Side-chain changes in a nanobody against TusA

The target, the sulfurtransferase TusA from Pseudovibrio: MEDTNILDLRGLNCPLPVMKTRKHLKRMAKGEQLVVKATDPMSAIDIPHMCQQDGHVLIENKMVGDVRQFKIEC

The starting nanobody: EVQLVESGGGLVQPGGSLTLSCAASGFTFSRYVLAWYRQAPGKKRELVAGVDIDGSTEYMDSVKGRFTISRDNAKNSVYLQMNSLRAEDTAVYYCAAADVYTDLDPYWGQGTLVTVSS

A model of the two together, with the target as the first chain:
């Protein structure tokens, strides 16, 4: 939790959520965690895909109301 | 068990057209966001087009006006109509689907090759 950052991308549409998440992760140290909040339905595909492609660990992918919340370890 | 199967790839000349199809088994598409991705040789796989459960669509800039994504929930199918094809469109095209209401990871097809060459 002390290493967890929060990136609020609610209201942004494809491709902005995945682009901003990828950019933020590049500045993080390995092992740090990022929580991402998104409302664009395409995030259900593109953020997990980016994690796999770039070698980040997708710890959590869940719906909280209308918001999809990811936890990613760099 | 969910399976996604792409078809319709092949060899086509520049300026030509192809229609890709992706059929699902084991579930009903109506609650899924659907997308086509592509991976060109030596490049990372990238989003081409997506369609939401309400029918809203998104396209990468380089394909706008040339490609059209559509869904047919009754047939559990998603399509990509590709017109005015260019050499840079050569790639393996992948179908992807994610349930908008659950915590499951997205499903991916095996890919279908599209080659645009003279």
């Amino acid at each position: 939790m002390e290493d967890t950052n929060i990136l609020d991308l609610r209201g942004l549409n494809c491709p902005l959520p995945v682009m901003k998440t990828r950019k933020h992760l590049k500045r993080m140290a390995k092992g740090e965690q990022l929580v991402v909040k998104a409302t664009d339905p395409m995030s259900a595909i593109d953020i997990p895909h980016m994690c796999q492609q770039d070698g980040h660990v997708l710890i959590e992918n869940k719906m909280v109301g209308d918001v999809r919340q990811f936890k990613i370890e760099c | 068990e969910v399976q996604l199967v792409e078809s319709g790839g092949g060899l086509v000349q520049p300026g030509g057209s192809l229609t890709l199809s992706c059929a699902a088994s084991g579930f009903t598409f109506s609650r899924y966001v659907l997308a086509w991705y592509r991976q060109a040789p030596g490049k990372k796989r990238e989003l081409v087009a997506g369609v939401d459960i309400d029918g809203s669509t998104e396209y990468m800039d380089s394909v706008k006006g040339r490609f059209t994504i559509s869904r047919d929930n009754a047939k559990n199918s998603v399509y990509l109509q590709m017109n005015s094809l260019r050499a840079e469109d050569t790639a393996v095209y992948y179908c992807a689907a994610a349930d908008v209401y659950t915590d499951l990871d997205p499903y991916w097809g095996q890919g279908t090759l599209v080659t645009v060459s003279s």

The site centres on the target's helical residues Pro41, Met42, Ile45 and His49, flanked by Cys14 and Asp40 in loops and Asn61, Lys62, Met63 and Arg68 in strands. Every structure and binding verdict here comes from computation rather than experiment. Numbering is sequential along each chain, not by an antibody scheme. Each candidate is compared with the baseline, the best design so far.

Q: The binder's Glu58, in CDR2, rests against the target's Cys14. What follows from changing glutamate 58 to histidine?

A: The modelled interface improves, and His58 joins the baseline. Its partner is still Cys14, so the contacts alone do not explain the gain; a largely neutral ring may suit cysteine better than a carboxylate does.

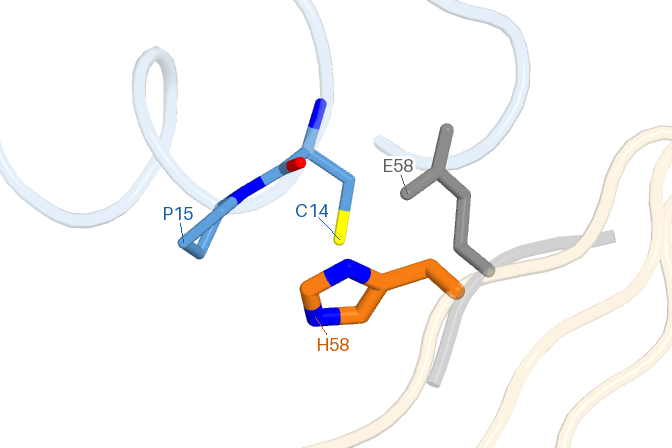
Glutamate 58 (gray, old) to histidine (orange, new), with the target's Cys14 and Pro15 in blue. Each close-up shows one of several predicted models, with close polar atoms joined by dashes; the text follows the consensus of the predictions, so the two can differ.

Q: Pro106 in CDR3 lies against the target's Ile45 and Pro48. How does proline 106 to alanine fare?

A: Predicted binding is about the same, and proline stays. Alanine touches Ile45 but not Pro48, suggesting that the latter contact is dispensable.

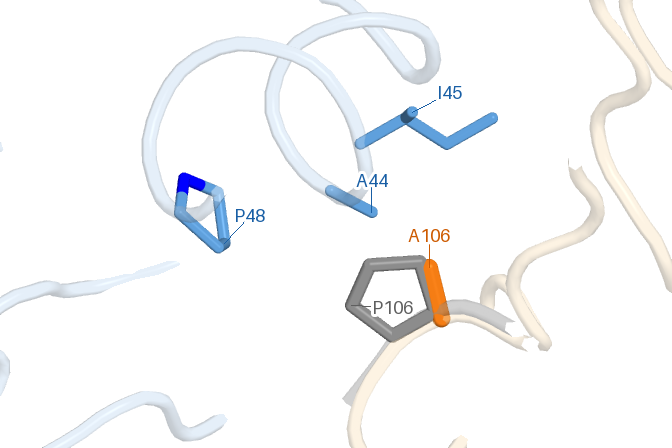
Proline 106 to alanine, beside target Ala44, Ile45 and Pro48.

Q: Val33 in CDR1 nestles among the target's Pro41, Met42 and Ile45. What does valine 33 to isoleucine do?

A: The modelled interface deteriorates sharply. No reliable bound arrangement emerges, perhaps because this hydrophobic spot has no room for another carbon.

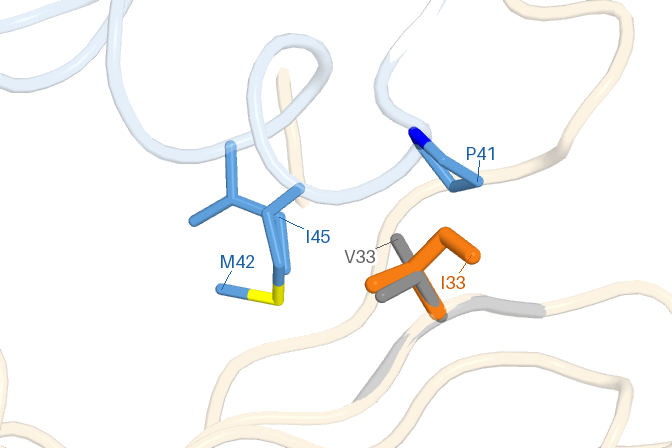
Valine 33 to isoleucine, overlaid on the baseline's pose, with target Pro41, Met42 and Ile45.

Q: Leu34 in CDR1 only grazes the target's Met42 and Ile45. What about leucine 34 to isoleucine?

A: Expected affinity holds steady, so leucine remains. Isoleucine just brushes Ile45, consistent with a marginal role in the interface.

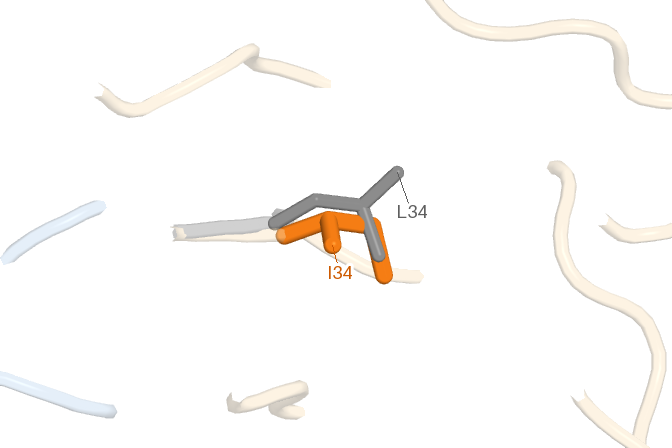
Leucine 34 to isoleucine, with no target residue near enough to draw.

Q: Back at the binder position facing the target's Pro41, Met42 and Ile45, how does valine 33 to leucine fare?

A: It is predicted to diminish binding greatly, and the candidate cannot be placed with confidence. Leucine and isoleucine branch differently, so their shared extra bulk is the likely problem.

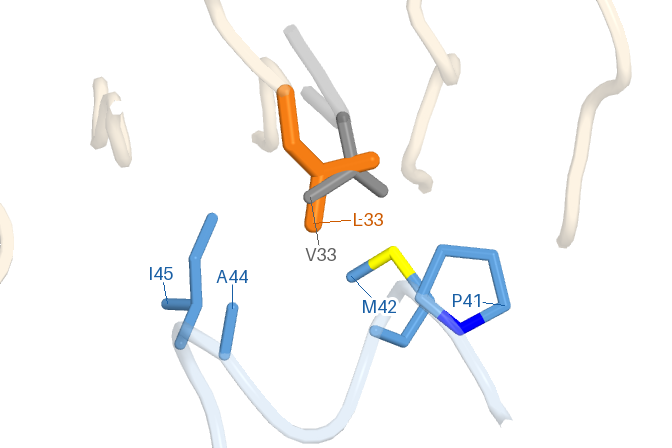
Valine 33 to leucine, with target Pro41, Met42, Ala44 and Ile45.

Q: Asp52 in CDR2 touches the target's Pro41. What comes of aspartate 52 to phenylalanine?

A: This change is expected to reduce affinity and is dropped. The ring meets Met42 instead of Pro41; a purely nonpolar group may be a poor match beside the target's Asp40.

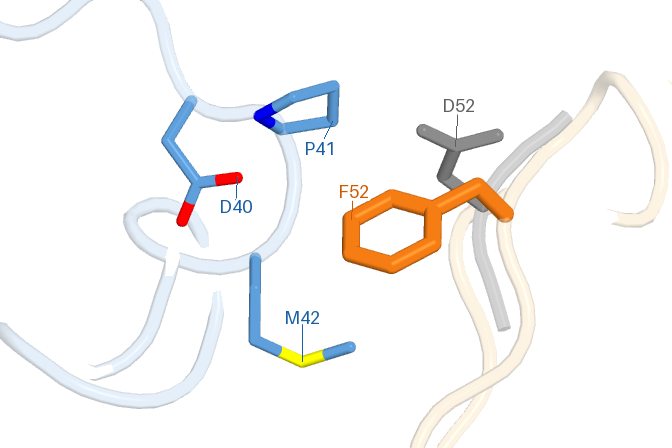
Aspartate 52 to phenylalanine, near target Asp40, Pro41 and Met42.

Q: Asp103 in CDR3 contacts the target's Lys62 and hydrogen-bonds to the backbone of Met63. What does aspartate 103 to glutamine do?

A: The modelled interface is about as good, and aspartate stays. Glutamine bonds to the Asn61 backbone instead and touches Asn61 and Lys62. Meanwhile, binder Thr102 loses its backbone bond to target Arg68, and binder Trp108 leaves target Ile45. Gains and losses may cancel.

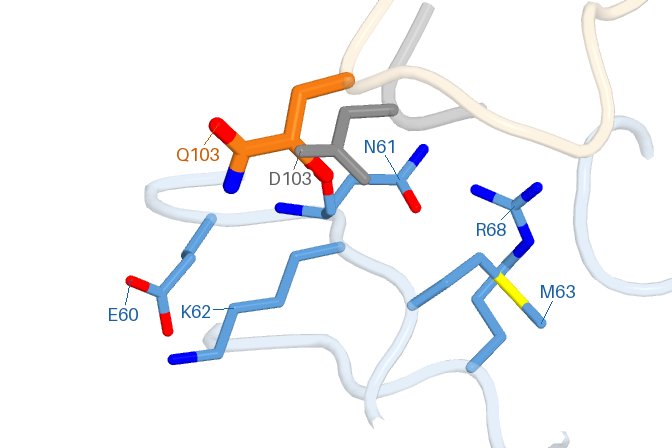
Aspartate 103 to glutamine, with target Asn61, Lys62, Met63 and Arg68.

Q: With binder Pro106 still against target Ile45 and Pro48, what follows from proline 106 to valine?

A: The modelled interface deteriorates. Valine keeps both contacts, but the binder's Trp108 comes off Ile45. Since alanine is tolerated, valine's branching is a likelier cause than loss of the proline ring.

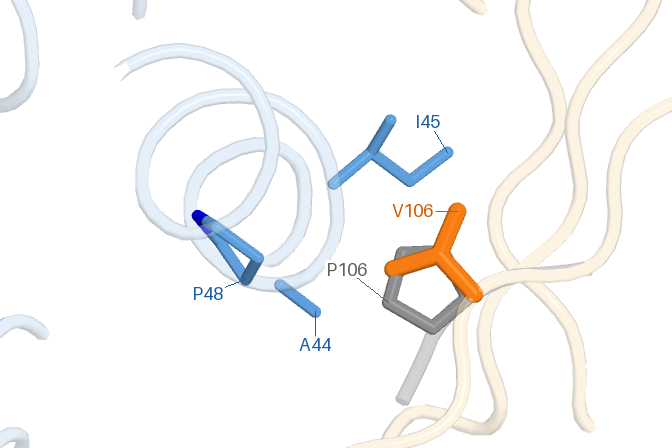
Proline 106 to valine, beside target Ala44, Ile45 and Pro48.

Q: Ala98 in CDR3 sits against the target's Ala44 and Ile45. How does alanine 98 to phenylalanine fare?

A: It is expected to reduce affinity severely. The complex has no dependable model, probably because a ring cannot fit where a methyl group meets the helix.

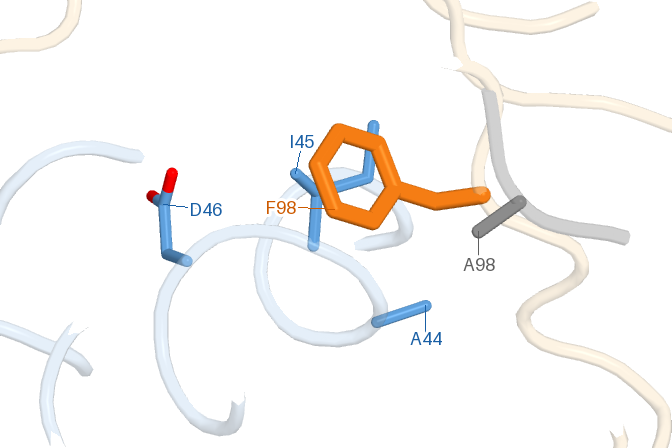
Alanine 98 to phenylalanine, overlaid on the baseline's pose, with target Ala44, Ile45 and Asp46.

Q: Gly50 in CDR2 only skims the target's Met42. What about glycine 50 to valine?

A: The modelled interface deteriorates badly, leaving the binder's placement uncertain. A branched side chain plausibly crowds Met42.

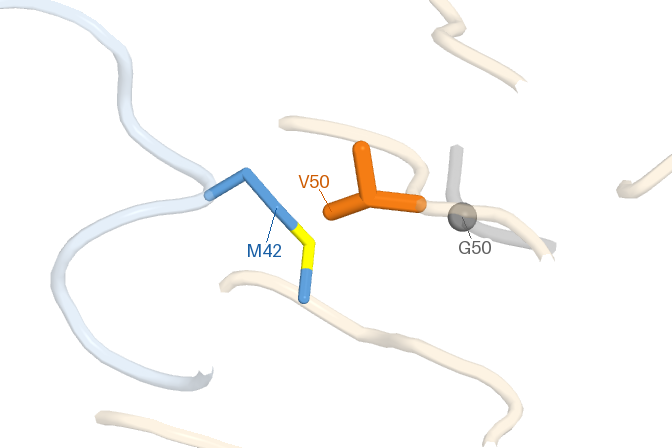
Glycine 50 to valine, next to target Met42.

Q: The baseline still has Asp52 touching the target's Pro41. What comes of aspartate 52 to tyrosine?

A: This change is predicted to boost binding greatly, and Tyr52 enters the baseline. It lies against Asp40, Pro41 and Met42 and hydrogen-bonds to Asp40. Elsewhere, binder Val100 reaches Pro41 and binder Asp105 bonds to target Asn61, while binder Leu47 leaves Met42. Phenylalanine lacks only the hydroxyl, so that group probably makes the difference by anchoring the ring to Asp40.

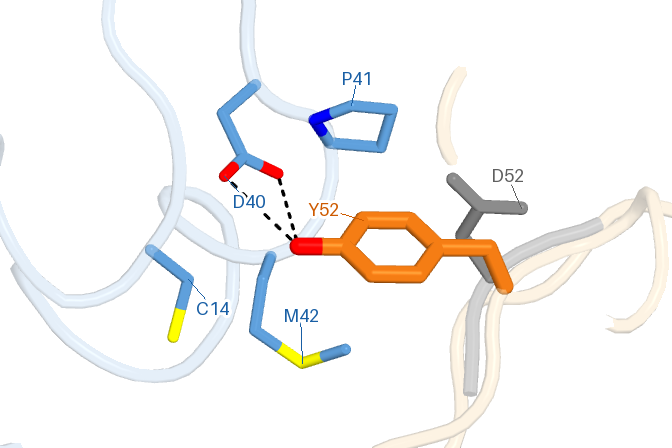
Aspartate 52 to tyrosine, with target Cys14, Asp40, Pro41 and Met42.

Q: Tyr101 in CDR3 lightly brushes the target's Met63 and Arg68. What does tyrosine 101 to serine do?

A: Predicted binding is essentially unchanged, and tyrosine stays. Serine makes the same faint contacts, so the ring seems to contribute little.

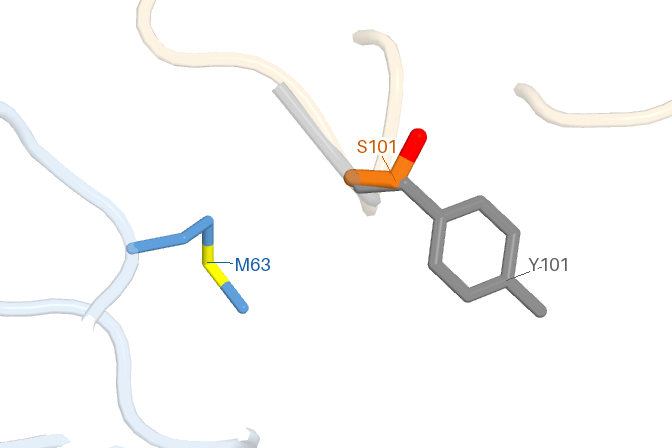
Tyrosine 101 to serine, near target Met63.

Q: Binder Gly50 remains just within reach of target Met42. How does glycine 50 to alanine fare?

A: Alanine is expected to reduce affinity. It presses on Met42, as the binder's Ala35, Tyr37 and Leu47 now do, but hydrogen bonds vanish between binder Val100 and target Arg68 and between binder Asp105 and target Asn61. Even a methyl group may shift the binder, pulling CDR3 from the strands.

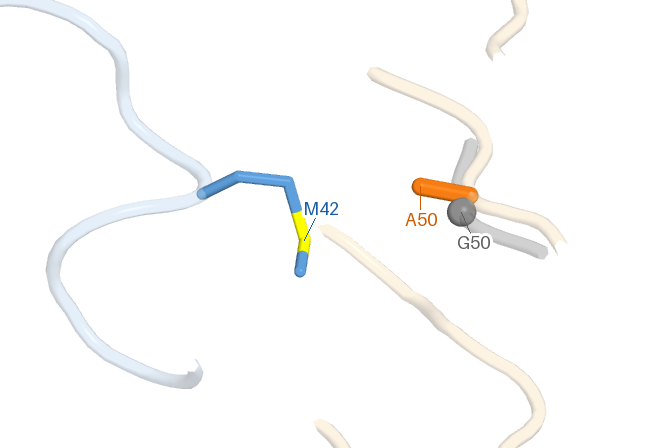
Glycine 50 to alanine, next to target Met42.

Q: The binder's His58 rests on the target's Cys14. What follows from histidine 58 to phenylalanine?

A: The change is predicted to diminish binding. Phenylalanine keeps Cys14 and adds Met42, so the contacts do not explain the loss. Histidine's smaller, more polar ring may fit this spot better.

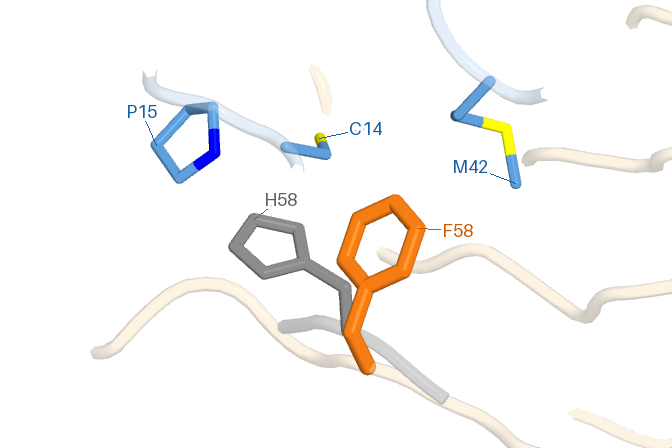
Histidine 58 to phenylalanine, with target Cys14, Pro15 and Met42.

Q: The binder's Tyr52 spans target Asp40, Pro41 and Met42, hydrogen-bonding to Asp40. What about tyrosine 52 to valine?

A: The modelled interface deteriorates. Valine retains Pro41 and Met42 but loses Asp40; binder Leu47 regains Met42 while binder Val100 leaves Pro41. Hydrophobic contact apparently cannot replace tyrosine's reach and hydrogen bond.

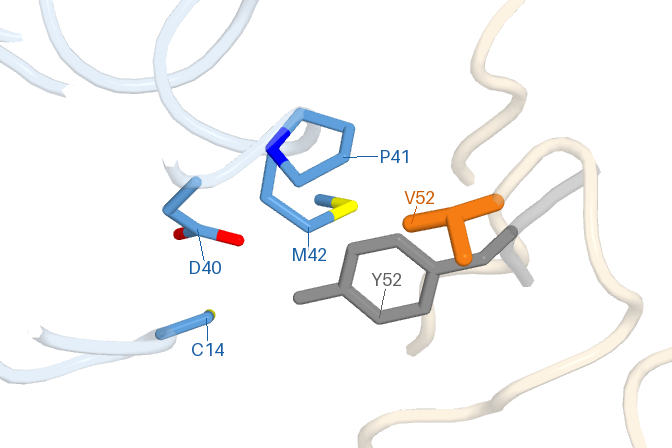
Tyrosine 52 to valine, with target Cys14, Asp40, Pro41 and Met42.

Q: Tyr32 in CDR1 has no consistent contact with the target. What does tyrosine 32 to asparagine do?

A: It is expected to enhance affinity, and Asn32 joins the baseline. Asparagine has no regular target partner either, so contacts offer no explanation; an effect on loop shape is possible.

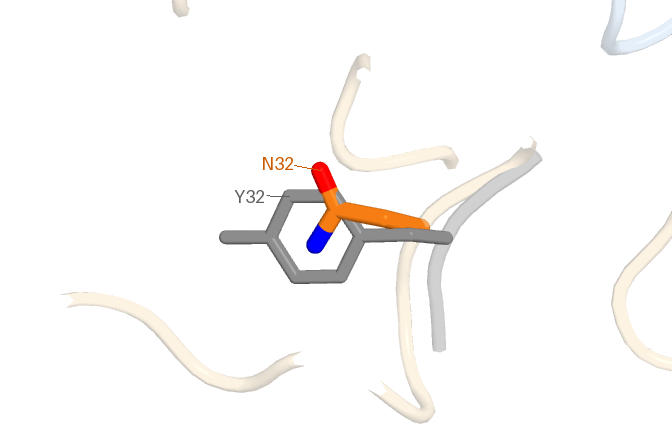
Tyrosine 32 to asparagine, with no target residue near enough to draw.

The best design carries Asn32, Tyr52 and His58. Its interface is confidently modelled, and together the changes are predicted to boost binding greatly over the start.

Its sequence: EVQLVESGGGLVQPGGSLTLSCAASGFTFSRNVLAWYRQAPGKKRELVAGVYIDGSTHYMDSVKGRFTISRDNAKNSVYLQMNSLRAEDTAVYYCAAADVYTDLDPYWGQGTLVTVSS

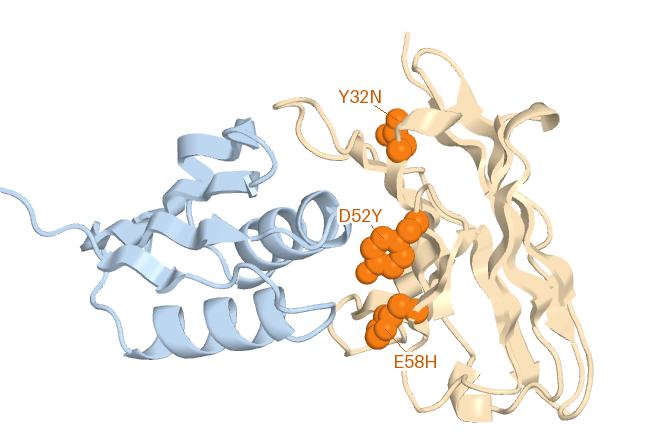
The final complex, target pale blue and binder pale orange, with side chains that differ from the start as orange spheres.

Against this target, the predictions favor a close hydrophobic fit around Ile45, supplied by the binder's compact Val33, Ala96, Ala98 and Pro106, with its framework Tyr37 and Trp108 also covering target His49. In CDR2 they favor tyrosine at 52, able to bond to target Asp40, and histidine at 58 against target Cys14. Polar contacts surround this core: the CDR3 backbone bonds to target Arg68, binder Asp103 and Asp105 bond to the strands, and framework Lys44 and Arg45 engage target Asp54 and His49, respectively.

Asparagine is preferred to tyrosine at binder position 32, while 34, 101 and 103 tolerate the changes tried. The predictions disfavor extra bulk at 33, 50 and 98, valine at 106, purely nonpolar replacements at 52, and phenylalanine at 58.